User: The target is a translation initiation inhibitor from Alphaproteobacteria.

Target sequence: MTRTVITPPEFAGWLNQAKVPLSLVVKHGNTVYVSGIPPVIPNSNELRTDSIAGQVTQVLDNIALCLEAAGSDLSKVLKCTIFAVNAAHFAAINEVYRTYFPTDPPARTFCTVASWPAPFDVEIECIAAC

Starting nanobody, numbered sequentially along the chain: QVQLQESGGGLVQAGGSLRLSCAASGSISSKGLWTWYRQAPGKQREWVATMTSSGTTYYASSVEGRFTLSRDNAKNTVYLQMNSLKPEDTAVYYCNLLNDYKKYWGQGTQVTVSS

The two are predicted to dock like this:
Amino acid sequence: MTRTVITPPEFAGWLNQAKVPLSLVVKHGNTVYVSGIPPVIPNSNELRTDSIAGQVTQVLDNIALCLEAAGSDLSKVLKCTIFAVNAAHFAAINEVYRTYFPTDPPARTFCTVASWPAPFDVEIECIAAC
Amino acid sequence: QVQLQESGGGLVQAGGSLRLSCAASGSISSKGLWTWYRQAPGKQREWVATMTSSGTTYYASSVEGRFTLSRDNAKNTVYLQMNSLKPEDTAVYYCNLLNDYKKYWGQGTQVTVSS
């Protein structure tokens, strides 16, 4: 099987400016890999950095857009990894996150990190079927 | 099918109050996530407030302390009480519902705050 790189148009400008060696979406066989994505506002270079709830909402909406570009959706997510700068955000992240996965939520890791090169507090990556 | 209808927008003087409503028609789960966004002319759509399925509320720092989100589950309606309004609150306000993996949007309601 040949892997396919997908660049959702809503994030192309941001990716070009970031110059980071990553593909936002990689599809191989029946599996989609979505790179960790910060709370970037679609069709812009701006990040949502206000409330953790707003950031998680933006991150998960961004994931939904990435999955759609690959012919998948949130109901097909197999694994999420959540990175946060502070464990104190755990409850607020869960309050928003649980609504995105109303039944049989995916496998999950929650992990804290020290910092990011930009001023956001949460990033999520996922693996999905398609 | 879920459809959202915003209402309650209008023209108000600075320091005044408005209450926005967003009513969902159709079948929805009590576990939905309700979010208000706003968009001023020439600006990106801005997150304003979220009510989680458990009823917990979160607010953007620009509105915290002035806006209050509440809901009436029997009517499938959320309310955004906007107090101490400022000219920078002028925008079209959009309601969004995430329910059962699907996002639904209203058509928006205009709020104009004159100085």

Reply: Every structure and every effect on binding here is a computational judgement from a modelled interface, not a measurement.

User: What happens with T52S, Y58M and Y59W together in the binder's CDR2?

Reply: They are predicted to impair binding greatly. Originally, T52 hydrogen-bonds to target E95 and touches V96, Y58 lies against target A53, A92 and E95, and Y59 grazes target S51. The mutant has no reliable placement. Losing the threonine methyl or the Y58 ring may loosen the fit, but no single edit can be blamed.

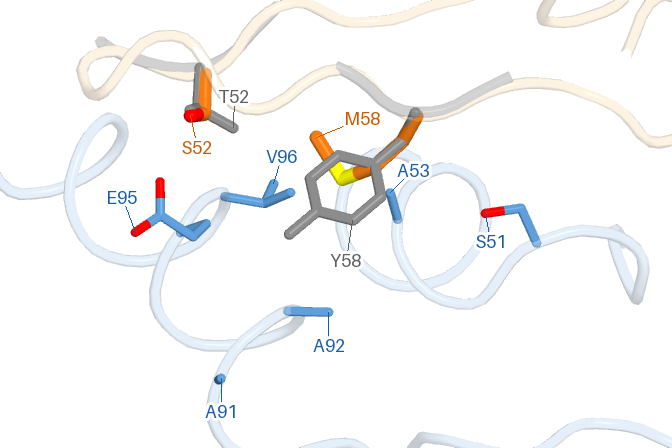
Y58M and T52S are overlaid on the earlier pose near target A53, A92, E95 and V96, with old side chains gray, new ones orange and target residues blue. These views use one predicted model apiece and draw its polar contacts as dashes; a bond that most other predictions lack is treated as absent in the text.

User: What about K31S in CDR1?

Reply: The modelled interaction gets weaker. K31 only brushes target T99, and serine makes no lasting contact. Elsewhere, binder W47 loses target A53 and binder Y58 loses target E95, changes that so slight a contact does not readily explain.

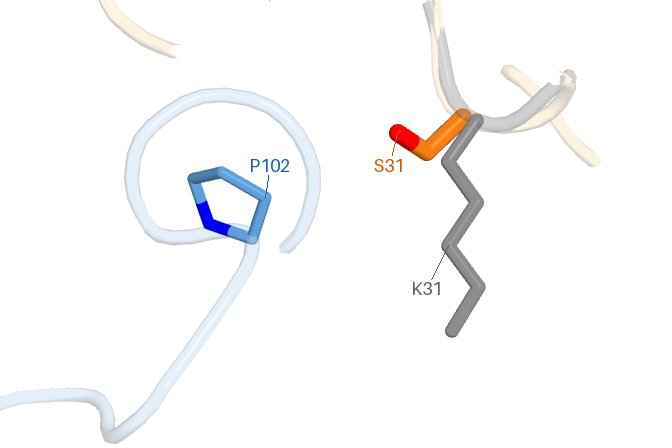
K31S is shown with target P102.

User: And S54R in CDR2?

Reply: It is predicted to improve binding. Serine hydrogen-bonds to target E95, whereas arginine forms a salt bridge with it and lies against both E95 and target R98. The charge pairing probably outweighs the nearby positive charge of R98 and a lost contact between binder Q44 and target I41. This mutant becomes the best design so far.

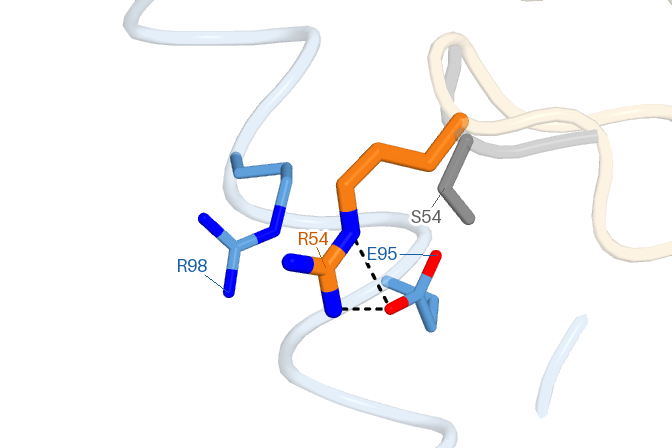
S54R is shown with target E95 and R98.

User: How does that design respond to I28L, R54S and K103L?

Reply: The modelled interaction gets much weaker, and the binder's position becomes uncertain. I28 in CDR1 has no steady contact to lose. R54S removes the salt bridge to target E95, while K103L in CDR3 removes a salt bridge to target D61 and a hydrogen bond to target Y100. Giving up both charges is a plausible cause, though the edits are not separated.

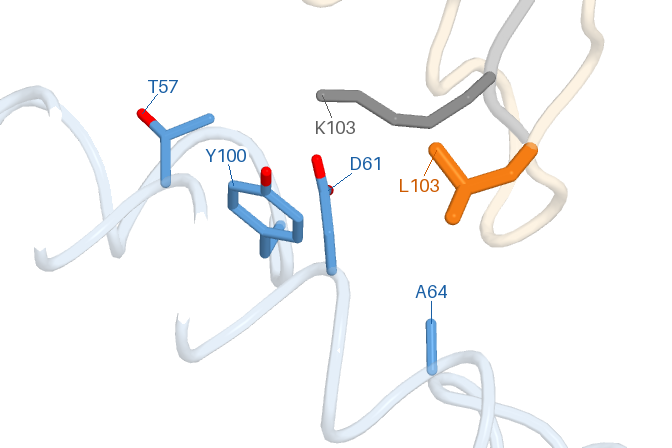
K103L is shown with target T57, D61, A64 and Y100.

User: What do T52S, Y58V and Y101R do?

Reply: Together they are predicted to impair binding severely, leaving no dependable pose. Besides altering the CDR2 contacts around target E95, they replace CDR3's Y101, which rests against target L74, S75, F101 and P102 and hydrogen-bonds to T103. Neither valine nor arginine supplies an aromatic ring, but each edit's share is unknown.

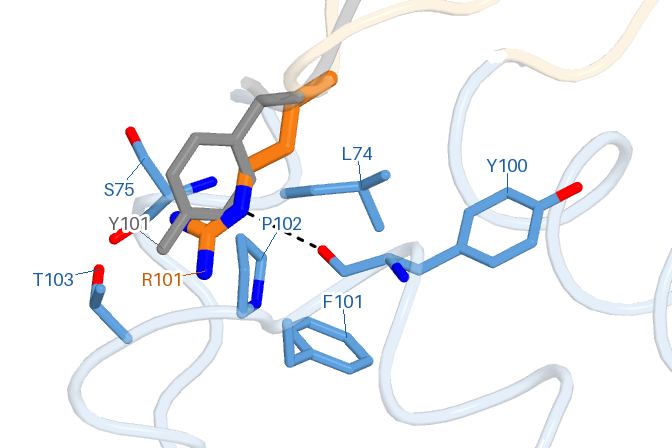
Y101R is shown with target L74, S75, F101, P102 and T103.

User: What about L33F alone, in CDR1?

Reply: The modelled interaction weakens sharply. Leucine nestles against V96 and T99 on a target helix, while the phenylalanine mutant cannot be placed with confidence. A broad, rigid ring may not fit that space.

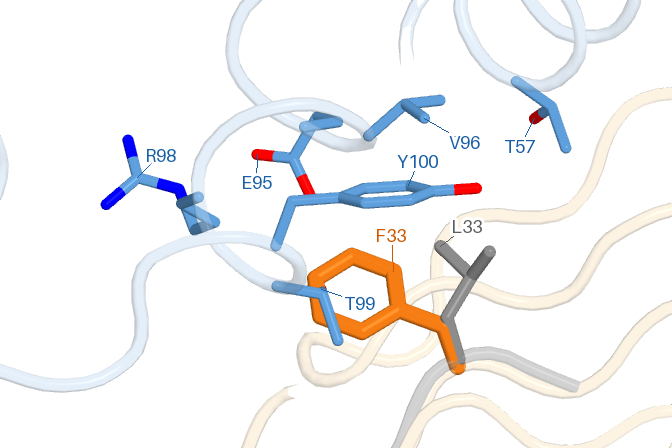
L33F is overlaid on the earlier pose near target V96, T99 and Y100.

User: And K103N?

Reply: It is predicted to impair binding heavily, with no trustworthy pose. Asparagine is shorter and neutral, so it cannot reproduce lysine's salt bridge to target D61 and may not reach target Y100. The best design so far still carries only S54R.

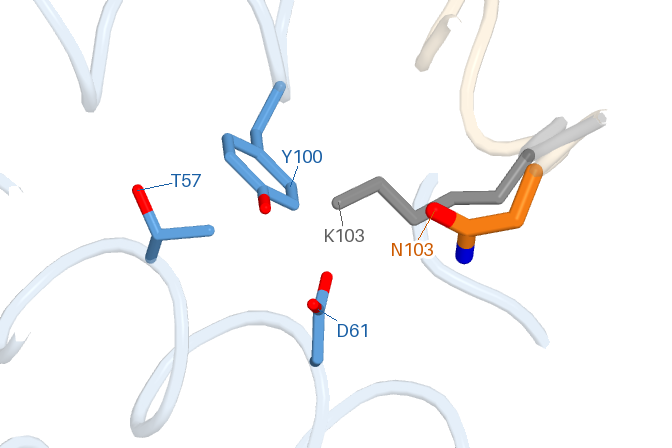
K103N is overlaid on the earlier pose near target T57, D61 and Y100.

User: What does K103R do?

Reply: Here the modelled interaction gets far weaker. Arginine keeps the salt bridge to target D61, but loses lysine's close fit against it and the hydrogen bond to target Y100. Other contacts shift, with binder L33 losing target V96 and binder L98 losing target T99. Charge alone seems insufficient, so lysine's slimmer shape probably matters too.

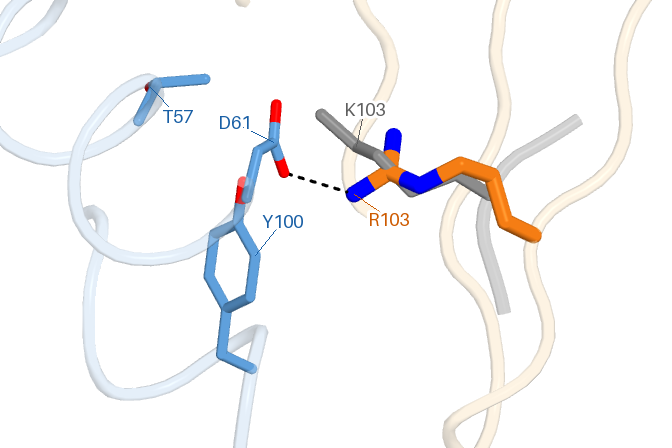
K103R is shown with target T57, D61 and Y100.

User: How does Y101F fare?

Reply: It is predicted to impair binding. The ring still meets target L74, S75, F101 and P102, but the hydrogen bonds to target T103, including its backbone, disappear. That suggests the tyrosine hydroxyl helps hold this loop.

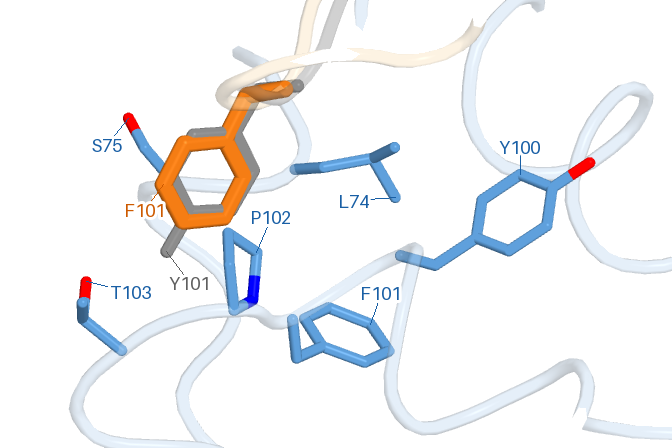
Y101F is shown with target L74, S75, F101, P102 and T103.

User: What about L33T?

Reply: The modelled interaction becomes much weaker, and no convincing pose emerges. Threonine is shorter and more polar than leucine, so it may cover target V96 and T99 poorly. Taken with L33F, this suggests the site is selective about size and shape.

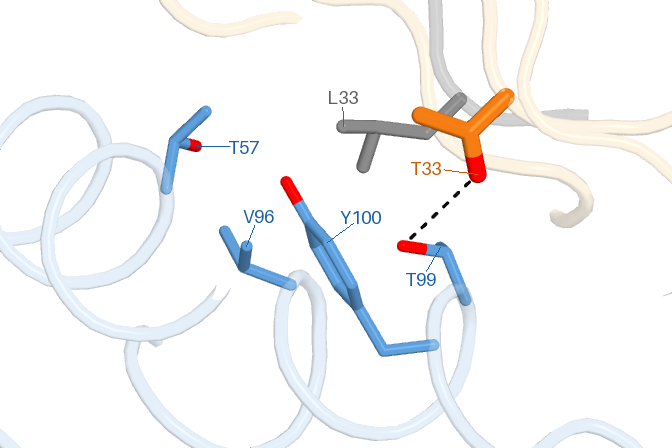
L33T is shown with target T57, V96, T99 and Y100.

User: And T56V in CDR2?

Reply: The modelled interaction gets stronger. Threonine hydrogen-bonds to target E95, while the similarly shaped valine simply rests against it. Binder T52 and R54 already offer E95 polar partners, so a nonpolar neighbour may serve better. Although binder Y101 loses contact with target F101, the best design so far now carries S54R and T56V.

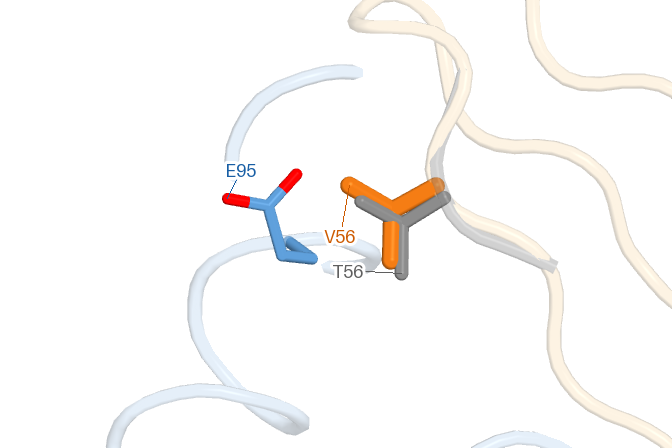
T56V is shown with target E95.

User: What happens with G32Y in CDR1?

Reply: It is predicted to impair binding markedly. Like glycine, tyrosine only skims target T99, but its neighbours change. Binder K31 gains contact with target P102 and a hydrogen bond to its backbone, while binder L33 loses target V96 and binder S53 loses its contact and hydrogen bond with target T99. The added bulk may shift the loop at the expense of its grip on the helix.

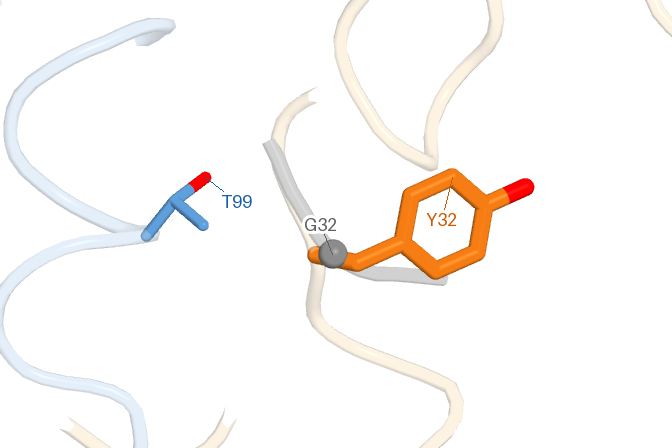
G32Y is shown with target T99.

User: And N99Q in CDR3?

Reply: Predicted binding is essentially unchanged. Neither amide makes steady contact with the target, so the extra length has little to act on. The edit is not carried forward.

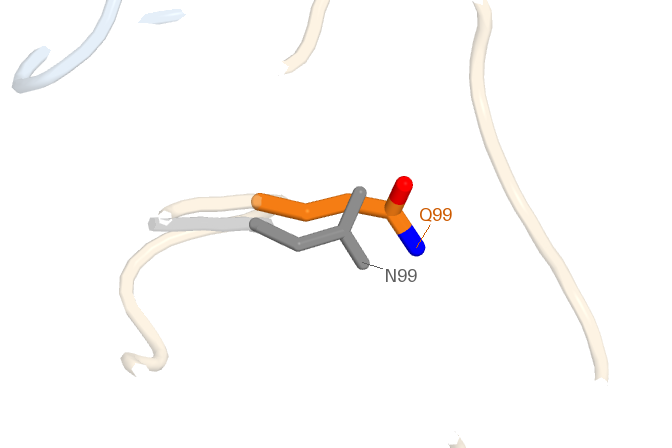
N99Q is shown with no target residue near enough to draw.

User: What about G32Y, L33M and N99Q together?

Reply: The combination is predicted to improve binding and becomes the best design so far. M33 touches target V96, T99 and Y100, where leucine reaches only V96 and T99. Y32 still skims T99, and Q99 stays clear of the target. As with G32Y alone, binder K31 gains target P102 and binder S53 loses T99, but now position 33 holds on to V96. Flexible methionine may accommodate the shifted loop, although L33M is not tested by itself.

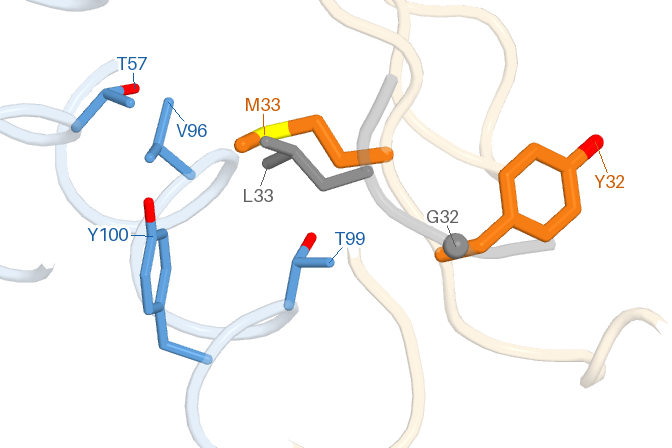
L33M and G32Y are shown with target T57, V96, T99 and Y100.

User: How does L98A in CDR3 fare?

Reply: The modelled interaction gets far weaker, with no well-defined placement. Leucine lies against target T99 and Y100, and alanine probably leaves a gap in that packing. L98 stays.

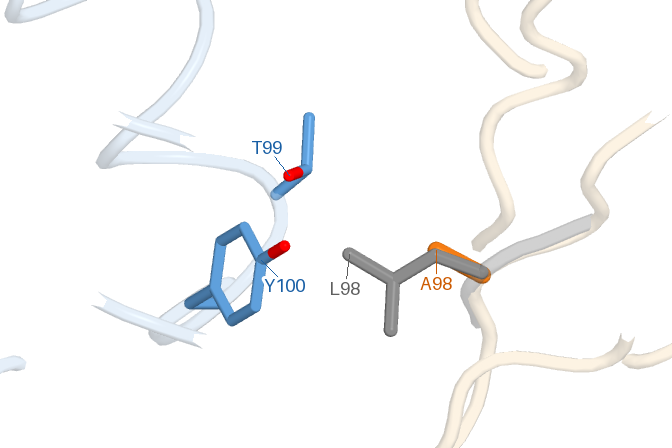
L98A is shown with target T99 and Y100.

User: Which design is best overall?

Reply: The one carrying G32Y, L33M, S54R, T56V and N99Q. It is predicted to bind far better than the starting design, with a confidently modelled interface.

Its sequence is: QVQLQESGGGLVQAGGSLRLSCAASGSISSKYMWTWYRQAPGKQREWVATMTSRGVTYYASSVEGRFTLSRDNAKNTVYLQMNSLKPEDTAVYYCNLLQDYKKYWGQGTQVTVSS

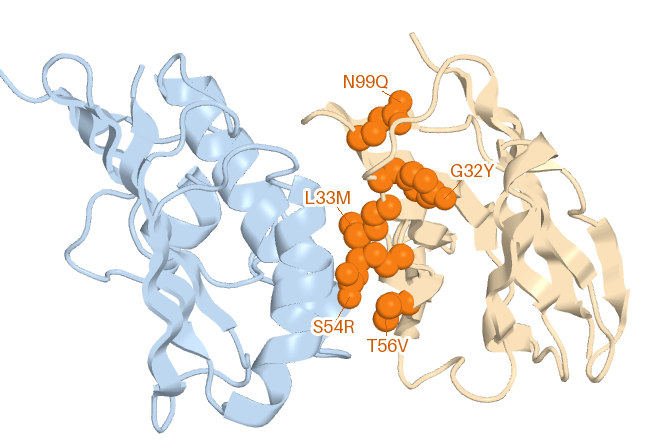
The final complex shows the target in pale blue, the binder in pale orange and side chains that differ from the start as orange spheres.

User: What does this target want from a binder?

Reply: The predictions favor nonpolar cover on the helical patch at target V96, T99 and Y100, supplied by leucine at binder position 98 and leucine or, alongside Y32, methionine at 33. They also favor positive partners for the target's acidic residues: arginine at binder 54 for E95, with valine at 56 beside it, and specifically lysine at binder 103 for D61.

For the target loops around L74 and P102, they favor tyrosine at binder 101, though its hydrogen bonds to target T103 are absent from the final model, and lysine at binder 31. Binder T52 and Y58 look worth keeping, but are only changed in groups. Framework residues W47 and S61, which meet target R48, D50 and nearby residues, are untested.

The predictions argue against shrinking binder L98, replacing K103 even with arginine, removing the Y101 hydroxyl, shortening K31 to serine, putting phenylalanine or threonine at 33, or adding Y32 on its own.